Researcher: The target is a CENP-V/GFA domain-containing protein from Pseudomonadota: MNNLTGSCLCGKVKIQVPDEFDFIGYCHCSECRKWSGSAFAAGGLFDEKDFSITAGEEFVSHYRKSGETELGFCRDCGSSLFSHKLKRGKYIVRLGVLDDVPSQRPNVHIFCASKAPWFDITDQLAHYDELP

The starting minibinder is: QDVDVDALDRDELADAIYEVAEEVFAELGNEKLAAMYLATVDFPSVREQRRTLRRLLRMARELERKRRQ

Predicted structure:
Amino acid sequence: MNNLTGSCLCGKVKIQVPDEFDFIGYCHCSECRKWSGSAFAAGGLFDEKDFSITAGEEFVSHYRKSGETELGFCRDCGSSLFSHKLKRGKYIVRLGVLDDVPSQRPNVHIFCASKAPWFDITDQLAHYDELP
Amino acid sequence: QDVDVDALDRDELADAIYEVAEEVFAELGNEKLAAMYLATVDFPSVREQRRTLRRLLRMARELERKRRQ
């Protein structure tokens, strides 16, 4: 299994994630929009055993969103890096922080009923109002 | 199943969504869909979580109805 390297904007935090995602796609839900500061969040889901912070762990801050989800970001530059599903033992990496190109590509849009009204989806990927 | 979706808080909604999704998609043999629900289980707003849980409960009822036929 190949690993992908990612880093925050300032370069202080470096992570490794697997180049094999259980889910890779675009979420348009309202909370994903707020967390990403974007029209959507692009993420890849994988098992926590395959995650590592290889540099700058002391600069990673967390926001506990719920009993299940903890969001990780660089406290110095603010880069959104990952979410950790604590009960399920999974991570979702922000694809935009990857320095390597994943072998998989995003293949679905979800929660399109909450899509930003100023953004138009122009690709041909499957999309769902919520989940199938 | 007598789930009062409006009485559930955010964490309870997330747990219910995942549990029902796991059951439904295990019966359908669709691990990719289960992973999709897992990735989003508590990112949506409470309103979106309620709609999602109601949809999953409808799917579960349809699967039960089909088994009786």

Where do they meet?

Modeller: The binder's helix 2 lies across target F23, C32 and F111. Helix 1 reaches target K87 and R88, and helix 3 meets target E130. All structures and effects here are computed predictions, unverified by measurement.

Researcher: The first step is T40L+D42S+T52V, in helices 2 and 3. What happens?

Modeller: T40 touches target I110 and F111, D42 forms salt bridges with target K65 and K85, and T52 grazes the surface. Predicted affinity increases, making this the incumbent, the design subsequent mutations build on. L40 meets target F23 and L131, S42 hydrogen-bonds to target T69 and K85, and V52 rests against target F111 and E130. Added hydrophobic packing may outweigh the lost bridges.

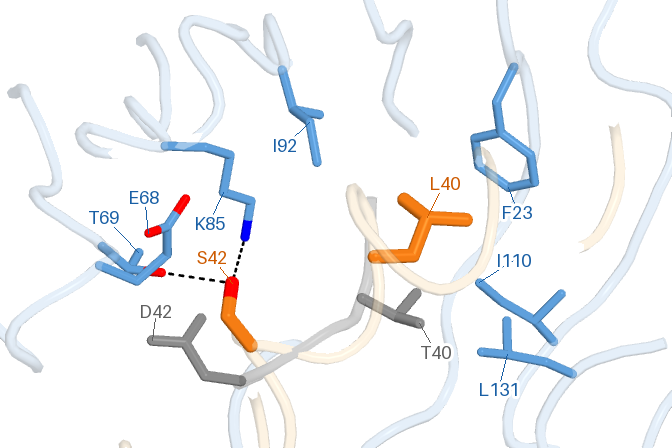
D42S+T40L near target F23, K85 and L131, with old side chains gray, new ones orange and target residues blue. In every panel, a dashed line is a polar contact in that particular model; only those that persist from model to model count as bonds in the text.

Researcher: What about A14Y+V41A+F43E?

Modeller: A14 and V41 lack steady contacts, while F43 lies against target C32, W35 and L71. Predicted affinity rises, and all three carry forward. E43 forms salt bridges with target K85 and R94 and hydrogen-bonds to target S83, suggesting this pocket suits an acid. Y14, on helix 1, may also contribute by bonding to target R88.

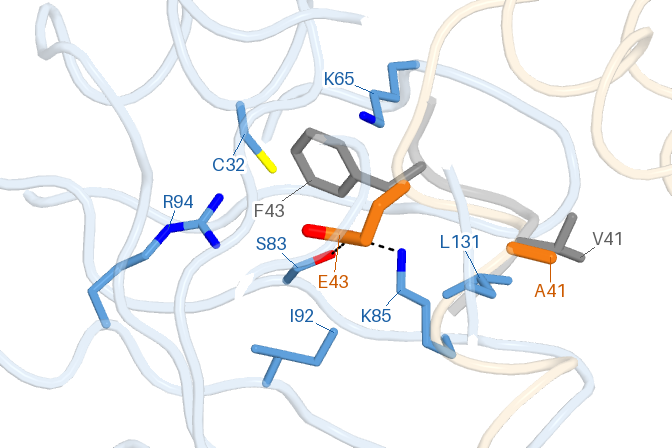
F43E+V41A near target K85, R94 and L131.

Researcher: And Y18N+A39T+P44A?

Modeller: Y18 touches target R88, A39 target L45 and K90, and loop residue P44 target C29 and F111. Predicted affinity holds about level, so the incumbent stays. T39 and A44 keep those partners, while N18 loses an apparently dispensable contact.

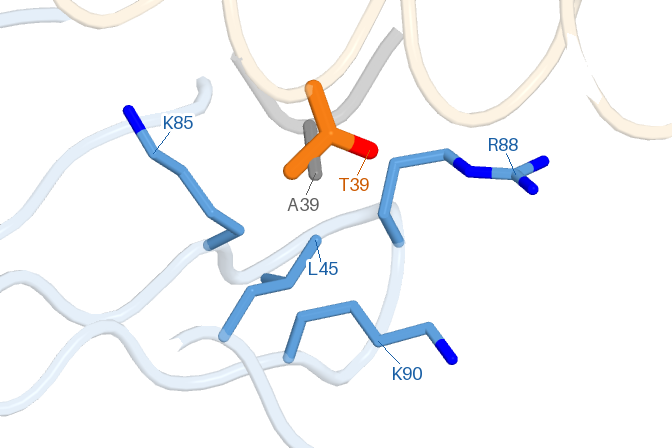
A39T beside target L45 and K90.

Researcher: How does Y18Q+P44Y+E48S fare?

Modeller: Y18 and P44 sit as before, and E48, on helix 3, hydrogen-bonds to target S30 and S114. Predicted affinity decreases sharply. The binder cannot be placed reliably, so crowding by tyrosine and lost glutamate bonds are only guesses.

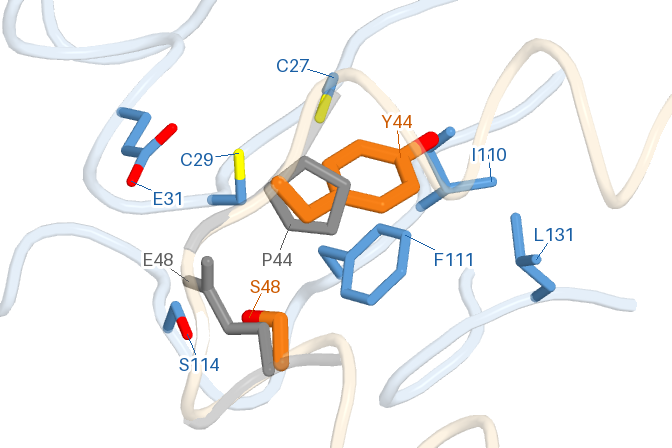
P44Y+E48S with target C29, F111 and S114.

Researcher: What about L33Y+L38V+P44A?

Modeller: L33 has no steady partner, L38 grazes target R88, and P44 touches target C29 and F111. Predicted affinity increases, giving a new incumbent. V38 settles against target R88, Y33 brushes target P132, and A44 keeps proline's partners. Binder Y14 and Y18 gain hydrogen bonds to target E68 and R88 respectively, so the benefit may be indirect.

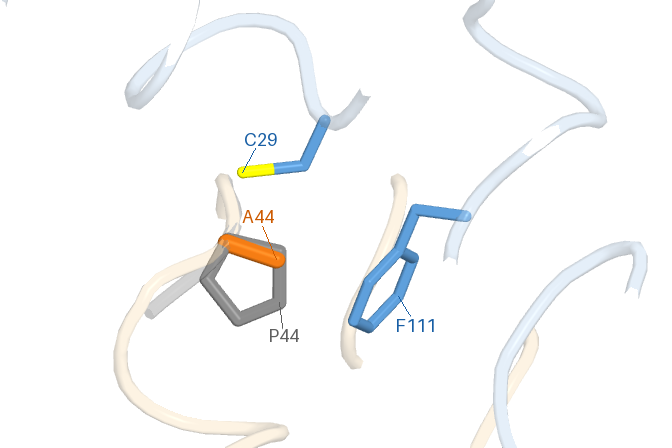
P44A beside target C29 and F111.

Researcher: And R10A+Y37I+E48D?

Modeller: R10 pairs with target E31, Y37 touches target L131, and E48 bonds to target S30 and S114. Predicted affinity falls. I37 keeps its partner, but A10 loses the salt bridge and the shorter D48 misses target S30. Either loss could matter.

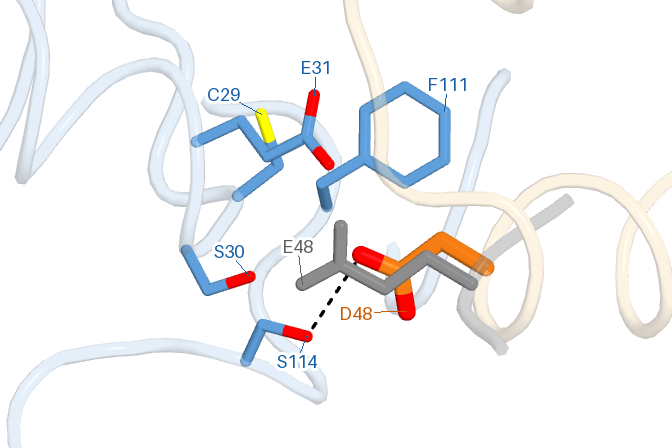
E48D near target S30, F111 and S114.

Researcher: What does D11N+S45Y+R55I do?

Modeller: D11 and R55 hydrogen-bond to the target backbone at G67 and L131 respectively, and S45 touches target E31. A large decrease in predicted affinity follows. Y45 retains its contact and I55 meets target E130, but both backbone bonds disappear, plausibly loosening helices 1 and 3.

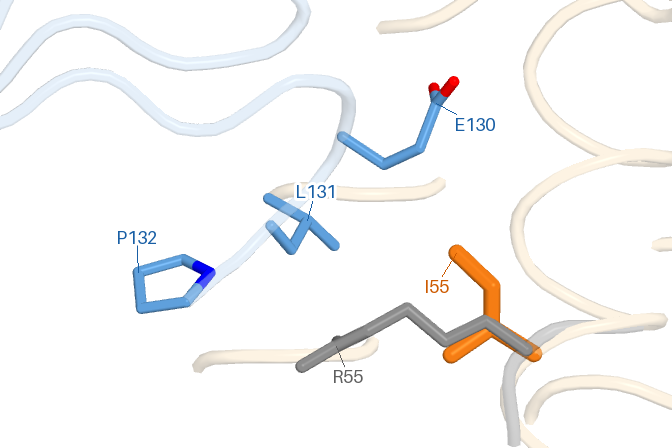
R55I near target E130, L131 and P132.

Researcher: How about Y18F+E43V+R51E?

Modeller: Y18 bonds to target R88, E43 bridges target K85 and R94, and R51 pairs with target E130. Predicted affinity decreases. F18 keeps only packing, V43 forfeits the bridges, and E51 faces a like charge. Poorer charge matching is the likely cost.

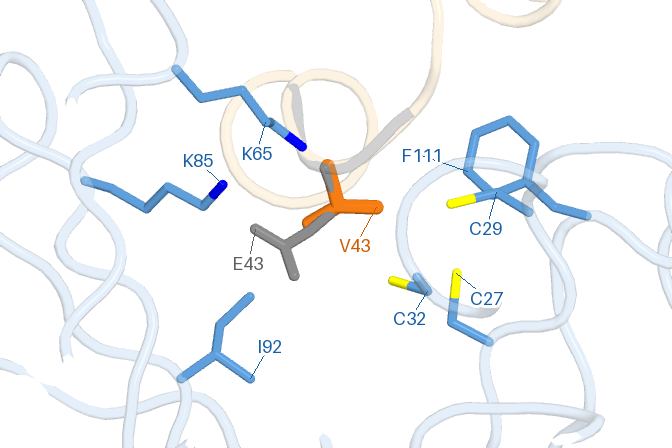
E43V near target C32, K65 and K85.

Researcher: And R10N+A41Q+E43V?

Modeller: R10 pairs with target E31, A41 skims target F111 and L131, and E43 holds its bridges. Predicted affinity drops. N10 disengages and Q41 adds nothing. V43 touches target C29, C32 and F111, but that packing apparently cannot replace the lost charge pairs.

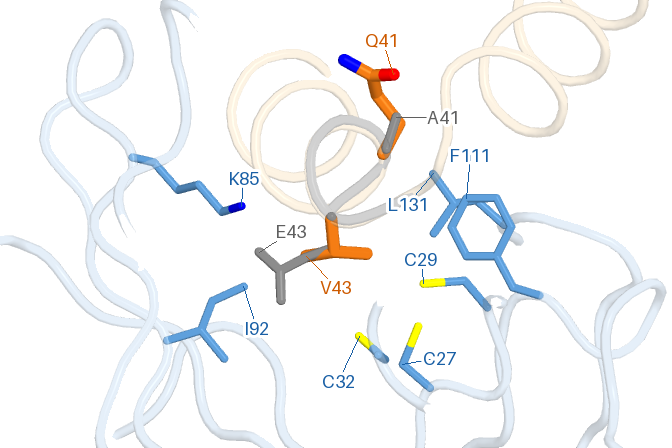
E43V+A41Q near target C32, F111 and L131.

Researcher: What of Y33W+A41V+S42A, all in helix 2?

Modeller: Y33 and A41 make glancing contacts, while S42 bonds to target K85. This step lowers predicted affinity. W33 finds no steady partner, V41 meets target L131, and A42 lies against target E68 and K85. Both serine's bond and binder A39's backbone bond to that lysine vanish, which may explain it.

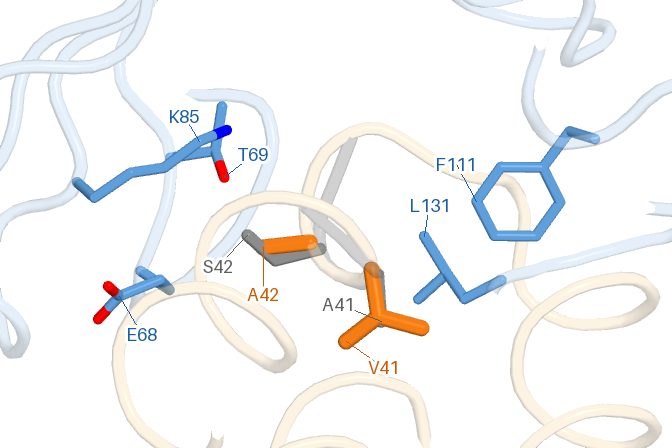
S42A+A41V near target E68, K85 and L131.

Researcher: And A35D+E48R+V52R?

Modeller: A35 grazes target R88 and K90, E48 bonds to target S30 and S114, and V52 touches target F111, E130 and L131. Predicted affinity falls steeply, although D35 pairs with target R88 and both arginines with target E130. Those bridges probably cannot offset losing the bonds to target S30 and valine's fit.

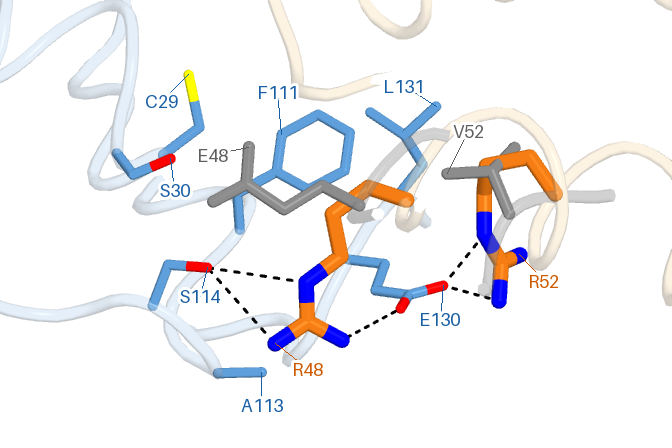
E48R+V52R near target S30, F111 and E130.

Researcher: What happens with D15H+L40I+E43A?

Modeller: D15 brushes target K87, L40 touches target F23 and L131, and E43 bridges target K85 and R94. Predicted affinity decreases. H15 changes little and I40 adds target L45, while A43 keeps only a backbone bond to target K65. The missing glutamate is the likeliest cause.

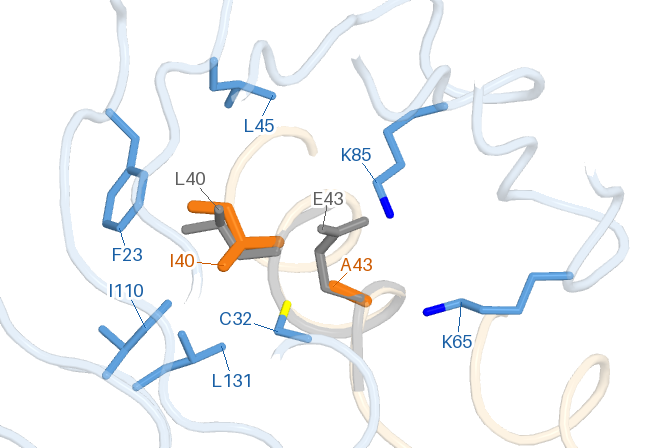
E43A+L40I near target F23, L45, K65 and K85.

Researcher: And A35L+E43Q+E48Q?

Modeller: A35 skims target R88 and K90, and the glutamates hold the same partners as before. Predicted affinity declines, though L35 makes fuller contact. Q43 hydrogen-bonds to target S83 and K85 without salt bridges, and Q48 loses target S30. Charge seems to matter beyond shape.

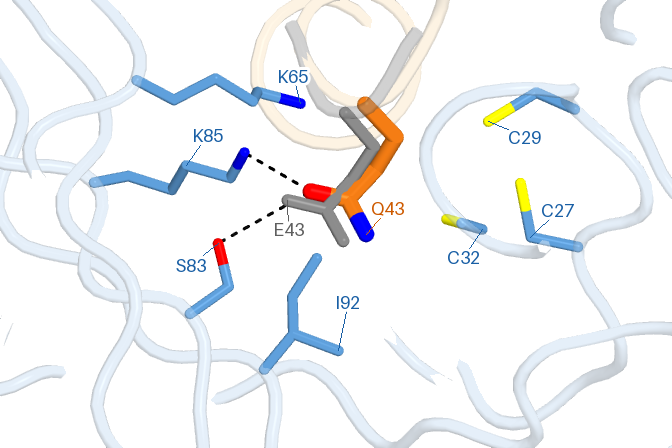
E43Q near target S83, K85 and I92.

Researcher: How does D11L+S42R+R51E fare?

Modeller: D11 bonds to target G67, S42 to target K85, and R51 pairs with target E130. Predicted affinity decreases greatly. L11 loses its bond, R42 puts positive charge beside target K85, and E51 puts negative charge beside target E130. Repulsion plausibly compounds the loss.

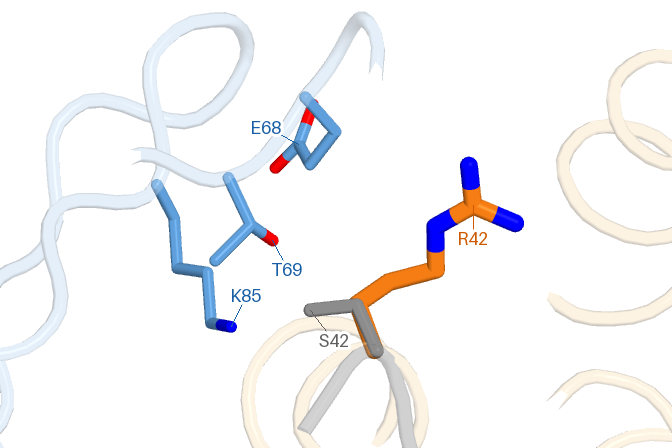
S42R near target E68, T69 and K85.

Researcher: What about D2N+Y18D+A35G?

Modeller: D2 has no steady contact, Y18 bonds to target R88, and A35 grazes it. Predicted affinity is essentially unchanged, and the incumbent stays. N2 and G35 gain nothing, but binder D18 and E22 pair with target R88, perhaps compensating for the tyrosine.

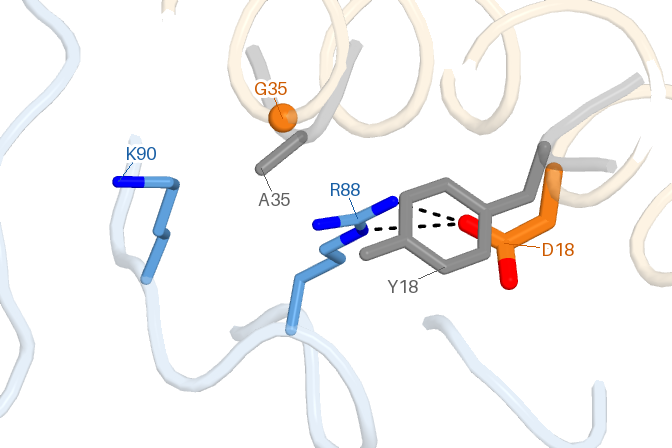
Y18D+A35G near target R88 and K90.

Researcher: And Y18D+Y33R+R55K?

Modeller: Y18 bonds to target R88, Y33 brushes target P132, and R55 bonds to target L131's backbone. There is little change in predicted affinity, so none is kept. D18 pairs with target R88, R33 bonds to target P132's backbone, and K55 preserves arginine's bond, apparently an even exchange.

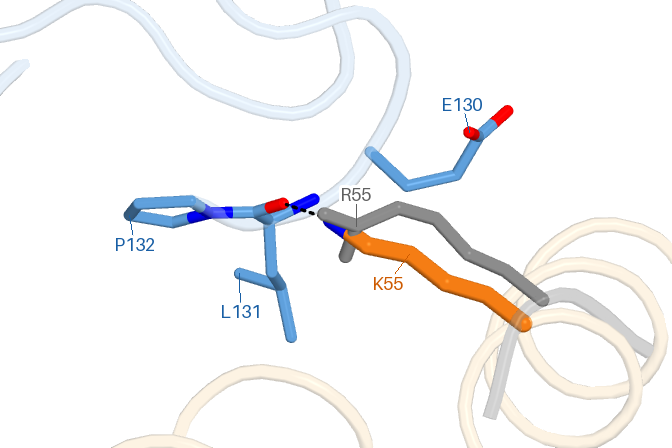
R55K near target E130, L131 and P132.

Researcher: Which design is best overall?

Modeller: The incumbent from the fifth step, with predicted affinity far above the start and a confidently modelled interface. It carries A14Y+L33Y+L38V+T40L+V41A+D42S+F43E+P44A+T52V: QDVDVDALDRDELYDAIYEVAEEVFAELGNEKYAAMYVALASEASVREQRRVLRRLLRMARELERKRRQ

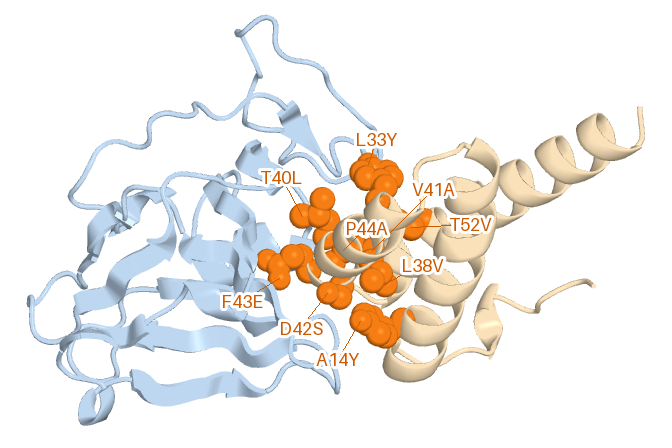
The final complex, with the target pale blue, the binder pale orange and mutated side chains as orange spheres.

Researcher: What does this target want from a binder?

Modeller: The mutations come in groups, so individual roles are inferred. The predictions favor glutamate at binder position 43, facing target K85 and R94, and at 48, reaching target S30 and S114. Every step replacing either glutamate lowers predicted affinity.

Around them, the predictions favor hydrophobic binder residues at 40 and 52, against target F23, F111 and L131, with serine at 42 and a compact residue at 44. At the edges, they favor binder R10 and R51 opposite target acids, Y14 by target E68 and R88, and backbone hydrogen bonds from D11 and from arginine or lysine at 55. Binder position 18 appears more tolerant.

They argue against placing like charges beside target K85 or E130, and against trading established hydrogen bonds for extra packing.